The surface that this binder covers on a bacterial UPF0033 domain-containing protein consists of a short loop and two helical stretches. The loop presents a cysteine and a proline, while the helices offer leucine, isoleucine, valine and tryptophan side chains alongside lysines and an aspartate.

Target sequence: MVNLIVDAKGLACPLPIVKAKKGIDSLEAGQIMEVLTTDKGSMKDFQAWVHQTKHELIEAKEDQGVFTFTVKKRS

The binder is a 115-residue nanobody, starting from this sequence: QVQLVESGGGLVQAGGSLRLSCAASGFTIRDAFSAWYRQAPGKEREWVAAIIVIIGVIKYADSVKGRFTISRDNAKNTVYLQMNSLKPEDTAVYYCYVDSDSEYWGQGTQVTVSA

A model of the two together, with the target as the first chain:
């Protein structure tokens, strides 16, 4: 179950990461956030971000220039 | 009181250089996201450069790579944009953006590059 959807489509660096951080900070441990982006650097940036923060990246996919990241807040 | 104050804008000939400063007060930039944006008359605001501390990277828009350098001095609580090899198309109002607990935008500083 996705607890929060963050729409960051059309936003340039660093806004997708900034919005994702603000979104996940509003969640309880174990809750799930989905982030939508179109910034070409998003795949690398989100992988680095979840690695640094120890959140869980459940899914990362791209479809027709839209990136979707499903992130679970670490416990 | 929280404040971002830009300075260093002005008129410069093409090929010249300017250094923009953005001094923060009321909060620390050390762990904040920092960026520069610009907006030319009649155009949408566009991103120029960013320091994304949480993932340890610095990124630039393709139109400014190799010419602009974003940096910061934590001791002075200030973000910089060094602009070299300026072109008339760099003419815009430049805005400092810093995001920590809240989003902060500067009032903007005008950069005009004459042919």
């Amino acid at each position: 179950m996705v607890n929060l959807i963050v729409d960051a489509k059309g936003l340039a660096c660093p806004l997708p990461i900034v919005k994702a951080k603000k979104g996940i900070d509003s969640l309880e441990a174990g809750q799930i956030m989905e982030v939508l982006t179109t910034d070409k650097g998003s795949m690398k940036d989100f992988q680095a971000w979840v690695h640094q923060t120890k959140h869980e990246l459940i899914e990362a996919k791209e479809d027709q220039g839209v990136f979707t990241f499903t992130v679970k807040k670490r416990s | 009181q929280v404040q971002l104050v830009e300075s260093g804008g002005g008129l410069v000939q093409a090929g010249g250089s300017l250094r923009l400063s953005c001094a923060a007060s009321g909060f620390t930039i050390r762990d904040a996201f920092s960026a520069w944006y610009r907006q030319a008359p009649g155009k949408e605001r566009e991103w120029v450069a960013a320091i994304i501390v949480i993932i340890g990277v610095i990124k630039y828009a393709d139109s400014v790579k190799g010419r602009f350098t974003i940096s910061r001095d934590n001791a002075k609580n200030t973000v910089y944009l060094q602009m070299n090899s300026l072109k008339p198309e760099d003419t815009a109002v430049y805005y400092c953006y810093v995001d920590s607990d809240s989003e902060y935008w500067g009032q903007g500083t005008q950069v005009t590059v004459s042919a």

Numbering is sequential along each chain and follows no antibody scheme. All structures and effects come from computational assessment of the interface, with nothing measured by experiment.

Initially, binder Ala35, Trp47, Ala50 and Ile52 cover the target loop from Ala12 to Pro14. In CDR1, Phe33 lies against the target's first helical stretch. CDR2 reaches target Lys21, Asp45 and Trp49, and CDR3 meets target Leu15, Val18 and Lys22. Each step edits the binder and is compared with the incumbent, the best design so far.

## Step 1: Position 33

With p.Phe33Thr, predicted binding is far stronger, and the variant becomes the incumbent. Phenylalanine lies against target Ile17, Val18 and Lys21, whereas threonine touches target Pro14. Binder Ile54 leaves target Thr53 and takes over Ile17 and Val18, and binder Glu103 reaches target Lys22. The smaller residue probably lets CDR2 settle onto the hydrophobic helix face.

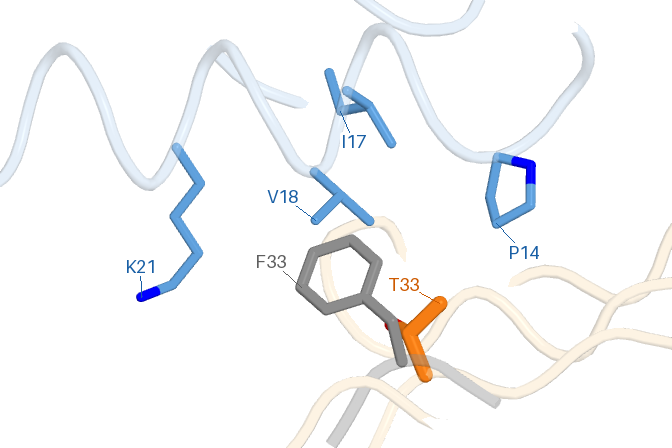
The edit p.Phe33Thr, with the old side chain gray, the new one orange, and target Pro14, Ile17, Val18 and Lys21 blue. Here and below, any dashes link polar atoms that lie close in one sampled model; some don't hold up in repeat predictions, and the text doesn't count them.

## Step 2: Positions 55 and 59

The pair p.Ile55Phe + p.Lys59Arg scores far below the incumbent. Binder Ile55 rests on target Asp45, Ala48 and Trp49, and binder Lys59 forms a salt bridge with Asp45. Both replacements add bulk here, but the variant cannot be placed reliably, so crowding is only a guess.

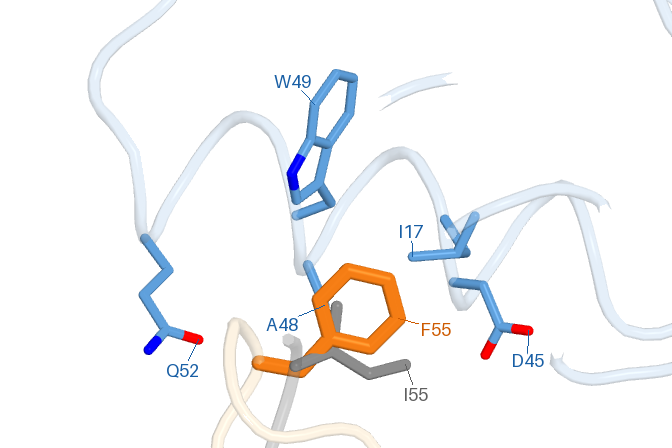
The edit p.Ile55Phe beside target Asp45, Ala48 and Trp49.

## Step 3: Positions 55, 99 and 103

Predicted affinity falls sharply with p.Ile55Phe + p.Asp99Tyr + p.Glu103Asp. Besides enlarging residue 55, this removes the charge by which binder Asp99 pairs with target Lys22 and shortens binder Glu103, which touches the same lysine. No dependable structure shows which change matters.

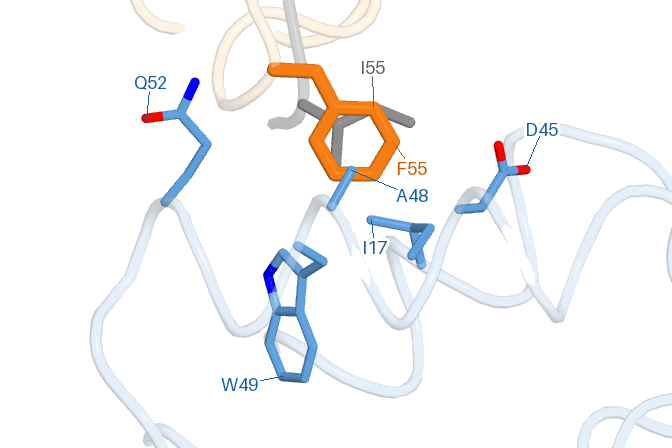
Target Ile17, Trp49 and Gln52 around p.Ile55Phe.

## Step 4: Positions 54, 97 and 99

The combination p.Ile54Leu + p.Tyr97Glu + p.Asp99Glu is predicted to be very harmful, and its geometry is uncertain. Binder Tyr97 covers target Leu15 in the incumbent. A carboxylate is a poor partner for leucine, although the other edits may share the blame.

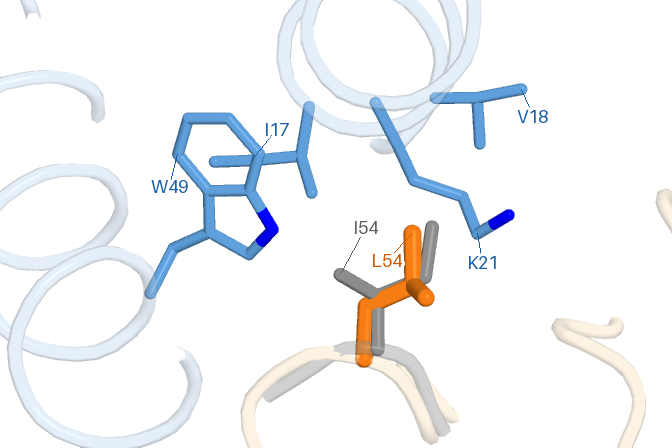
The edit p.Ile54Leu near target Ile17, Val18, Lys21 and Trp49.

## Step 5: Position 99

Alone, p.Asp99Tyr makes predicted binding weaker. Tyrosine keeps the contact with target Val18 and lies along target Lys22, while the salt bridge to that lysine passes from binder Asp99 to binder Glu103. In this background, the exchange apparently does not repay the loss of the original ion pair.

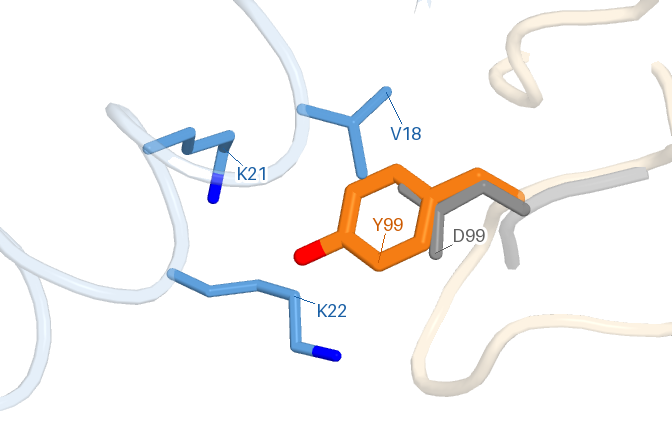
The edit p.Asp99Tyr with target Val18, Lys21 and Lys22.

## Step 6: Positions 55, 59 and 103

The variant p.Ile55Trp + p.Lys59Ser + p.Glu103Tyr scores far below the incumbent. Serine cannot preserve the salt bridge to target Asp45, and large rings replace the side chains facing target Trp49 and Lys22. Any of these could be costly, but the new contacts remain unresolved.

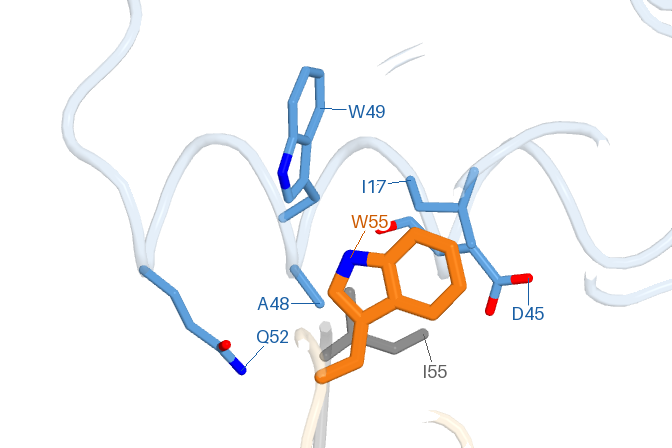
The edit p.Ile55Trp, overlaid on the earlier design's pose, near target Asp45 and Trp49.

## Step 7: Position 97

Predicted affinity drops steeply with p.Tyr97Arg, and no trustworthy complex emerges. This isolated edit suggests that target Leu15 needs the cover of an uncharged ring, a reading that also fits the glutamate in step 4.

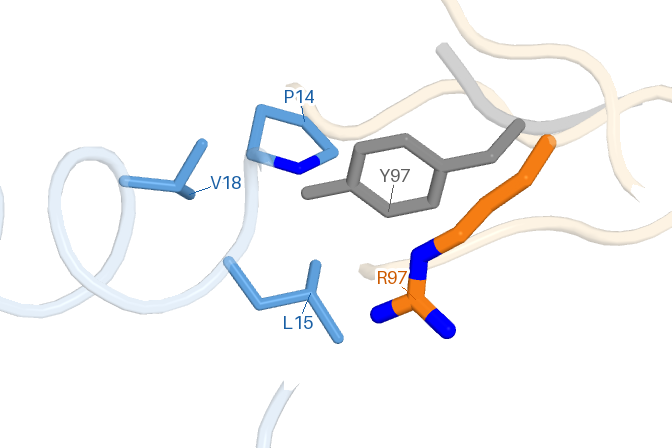
Target Pro14, Leu15 and Val18 around p.Tyr97Arg.

## Step 8: Positions 54 and 99

Together, p.Ile54Met + p.Asp99Tyr score above the incumbent, and both are carried forward with Thr33. Methionine keeps isoleucine's contacts with target Ile17 and Val18 but gives up Lys21 and Trp49. Binder Tyr99 covers target Val18 and Lys22, while binder Glu103 touches Val18 and takes over the salt bridge to Lys22.

Only Met54 separates this design from step 5, so it earns the credit in this background. Its flexible, unbranched chain may fit the helix more comfortably than isoleucine does.

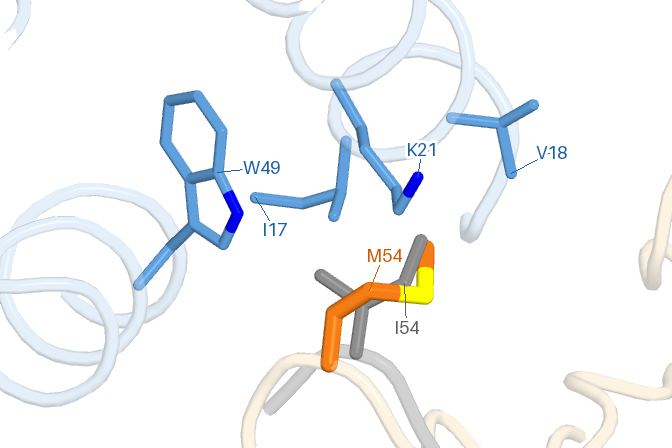
The edit p.Ile54Met beside target Ile17, Val18, Lys21 and Trp49.

## Step 9: Positions 55, 59 and 103

Predicted binding is much weaker with p.Ile55Phe + p.Lys59Arg + p.Glu103Asp. Binder Phe55 adds target Ile17, binder Met54 adds target Lys21, and the salt bridges survive. However, binder residues 59 and 103 lose touch with target Cys13 and Val18, respectively. These modest shifts hardly explain so large a decline.

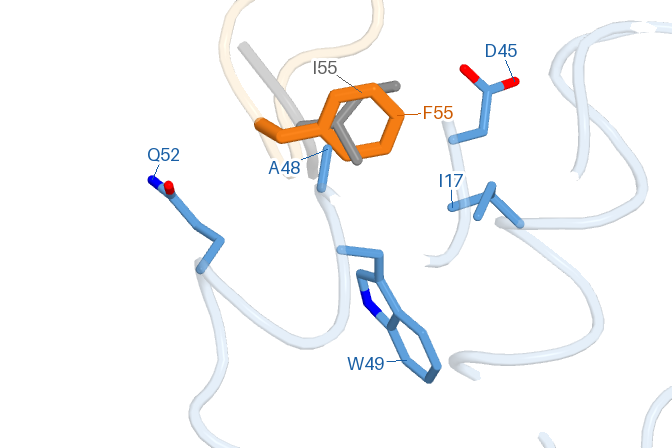
The edit p.Ile55Phe among target Ile17, Asp45 and Trp49.

## Step 10: Positions 33, 55 and 103

The set p.Thr33Trp + p.Ile55Leu + p.Glu103Gln is predicted to be strongly harmful. It restores bulk where step 1 removed it and neutralizes the binder's partner for target Lys22. Both are plausible costs, though no reliable arrangement of the chains is available to check them.

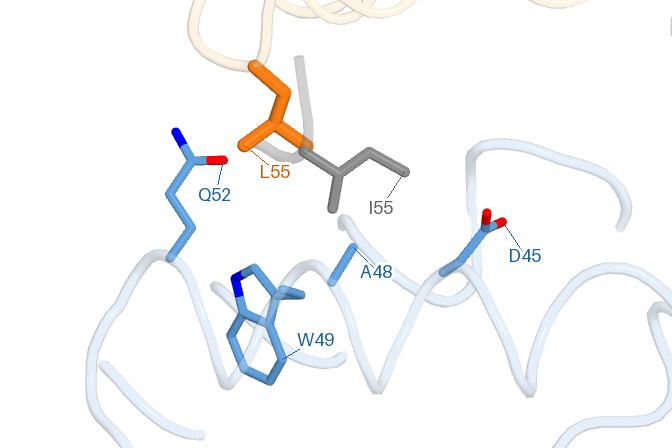
The edit p.Ile55Leu, superimposed on the earlier design's pose, with target Ala48 and Trp49.

## Step 11: Position 54

With p.Met54Asn, predicted affinity falls a long way, and the binder's placement becomes uncertain. A short polar amide is presumably a poor substitute for methionine against the hydrocarbon side chains of target Ile17 and Val18.

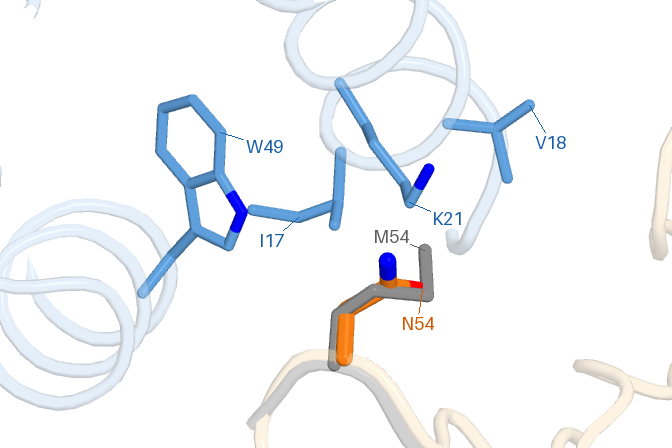
Target Ile17, Val18, Lys21 and Trp49 around p.Met54Asn.

## Step 12: Positions 54, 102 and 103

The design carrying p.Met54Ile + p.Ser102Asp + p.Glu103Asp scores below the incumbent. Binder Ile54 regains target Lys21 and Trp49, and binder Ile55 reaches target Ile17. Binder Asp103 keeps the bridge to target Lys22 but loses Val18, while residue 102 makes no consistent contact in either form. The result agrees with a preference for Met54 and shows that touching more residues need not mean fitting better.

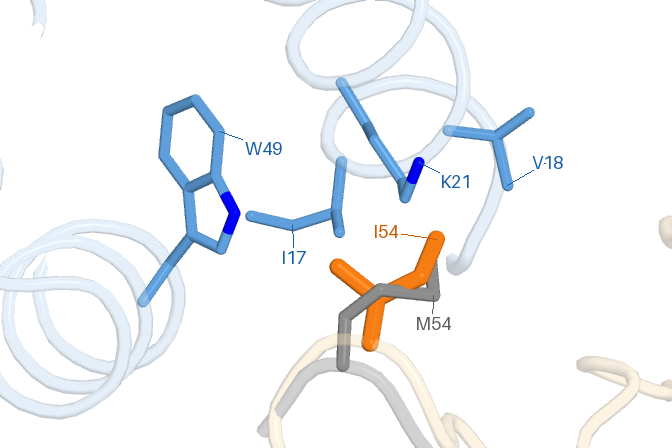
The edit p.Met54Ile facing target Ile17, Val18, Lys21 and Trp49.

## Step 13: Positions 55 and 103

For p.Ile55Phe + p.Glu103Asp, predicted binding is far weaker. The ring adds target Ile17 and Gln52 to isoleucine's contacts, and binder Met54 gains target Lys21. Binder Asp103 still pairs with target Lys22 but no longer reaches Val18. The contacts leave the size of the penalty unexplained.

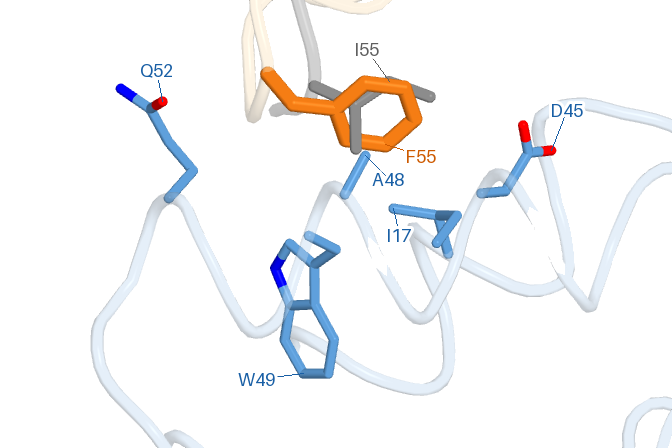
The edit p.Ile55Phe near target Ile17, Trp49 and Gln52.

## Step 14: Position 55

By itself, p.Ile55Phe scores far below the incumbent and yields no convincing binding geometry. The ring alone is therefore enough to do harm in this background, perhaps because it lacks room where isoleucine fits against target Asp45, Ala48 and Trp49.

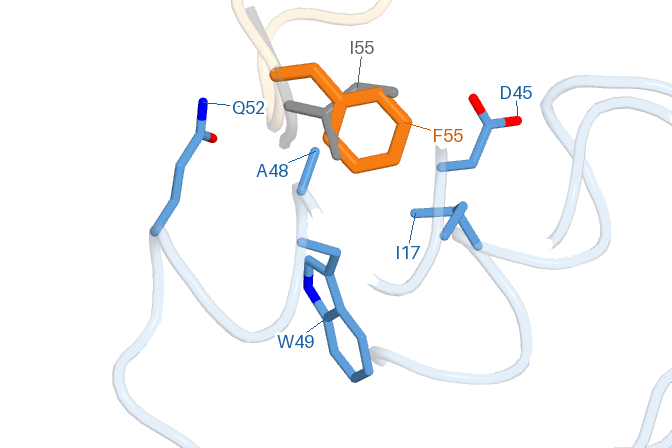
Target Asp45, Ala48 and Trp49 around p.Ile55Phe.

## Step 15: Positions 52, 55 and 103

Predicted affinity falls heavily with p.Ile52Val + p.Ile55Pro + p.Glu103Gln. Valine offers less surface to target Cys13 and Pro14, proline constrains the CDR2 backbone, and glutamine cannot form a salt bridge with target Lys22. The modelled complex is too uncertain to separate these possible costs.

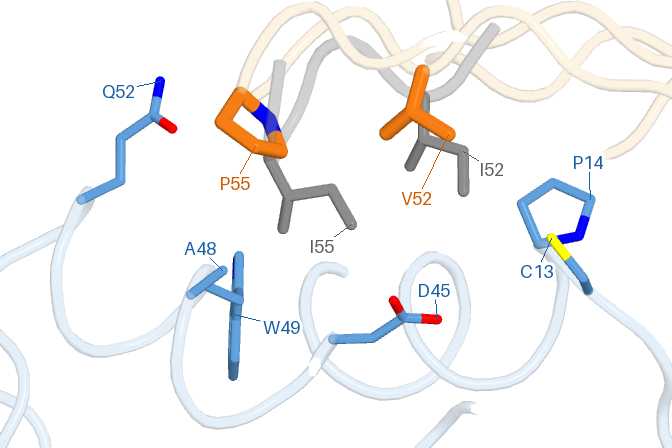
The edits p.Ile55Pro + p.Ile52Val, laid over the earlier design's pose, with target Cys13, Pro14 and Trp49.

## Step 16: Positions 50, 97 and 99

The edits p.Ala50Thr + p.Tyr97Phe + p.Tyr99Arg are predicted to be very harmful. Threonine enlarges a residue that just grazes target Cys13 and Pro14, phenylalanine removes a hydroxyl, and arginine brings positive charge toward target Lys22. Repulsion is a reasonable suspicion, without a credible structure to support it.

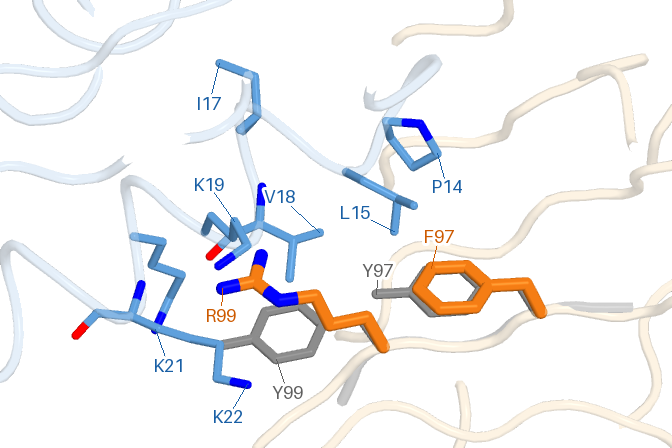
The edits p.Tyr99Arg + p.Tyr97Phe, overlaid on the earlier design's pose, beside target Leu15, Val18 and Lys22.

## Step 17: Positions 52, 55 and 97

With p.Ile52Leu + p.Ile55Val + p.Tyr97Trp, predicted binding is much weaker, and the docking is unreliable. The side chains that face target Pro14, Trp49 and Leu15 in the incumbent all stay largely hydrophobic. Shape therefore seems to matter, though no single edit can be blamed.

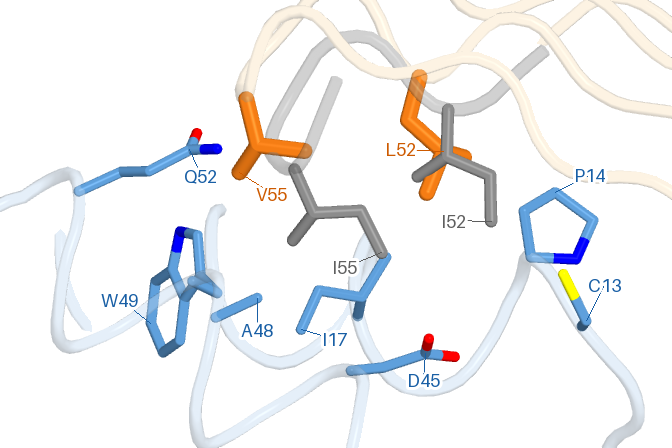
The edits p.Ile55Val + p.Ile52Leu near target Cys13, Pro14 and Trp49.

## Step 18: Positions 55, 57 and 103

Predicted affinity rises with p.Ile55Phe + p.Val57Ala + p.Glu103Asp, and all three are kept. Binder Phe55 retains target Asp45, Ala48 and Trp49 and adds Ile17 and Gln52. Binder Met54 gains target Lys21 and Trp49. Binder Asp103 holds the bridge to target Lys22 while losing Val18, and binder Ile52 loses target Cys13.

The only difference from step 13 is p.Val57Ala, yet neither residue at 57 contacts the target consistently. Its effect is probably indirect: a smaller side chain may give the ring room or let CDR2 adjust around it.

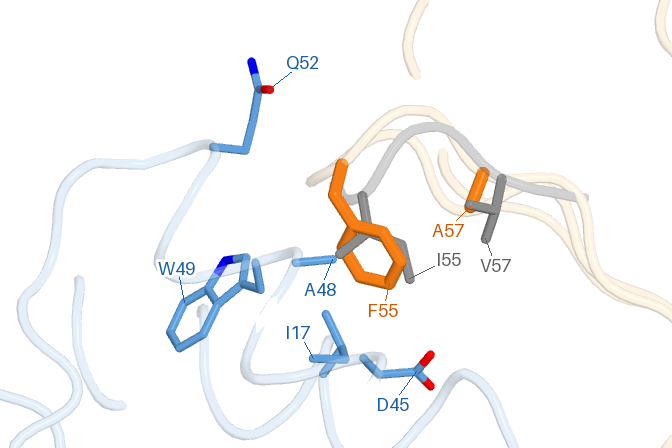
The edits p.Ile55Phe + p.Val57Ala with target Ile17, Asp45, Ala48, Trp49 and Gln52.

## What the target asks of a binder

The best design overall comes from step 18. It carries p.Phe33Thr + p.Ile54Met + p.Ile55Phe + p.Val57Ala + p.Asp99Tyr + p.Glu103Asp, scores far above the start and has a confidently predicted interface.

Its sequence: QVQLVESGGGLVQAGGSLRLSCAASGFTIRDATSAWYRQAPGKEREWVAAIIVMFGAIKYADSVKGRFTISRDNAKNTVYLQMNSLKPEDTAVYYCYVYSDSDYWGQGTQVTVSA

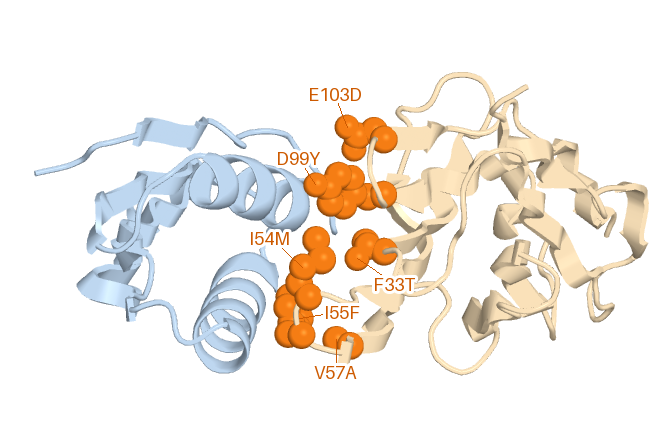
The whole final complex, with the target pale blue, the binder pale orange and side chains that differ from the start as orange spheres.

At the target loop, the predictions favor a small residue at binder position 33, where threonine joins binder Ala35, Ala50 and Ile52 around target Pro14. The binder's framework also takes part: Trp47 rests on target Cys13, and Tyr37 hydrogen-bonds to that cysteine's backbone.

On the helices, they favor well-fitted hydrophobic cover. This means flexible methionine at 54 over target Ile17 and Val18, tyrosine at 97 on target Leu15, and a nonpolar residue at 55 against target Trp49. Context matters, since binder Phe55 succeeds only in the design with Ala57, and Tyr99 only alongside Met54.

The favored designs also keep complementary charges, with binder Lys59 opposite target Asp45 and an acidic residue at 99 or 103 opposite target Lys22. The predictions argue against a large ring at 33, a short polar residue at 54, a charge at 97, and extra bulk at 55 while valine remains at 57.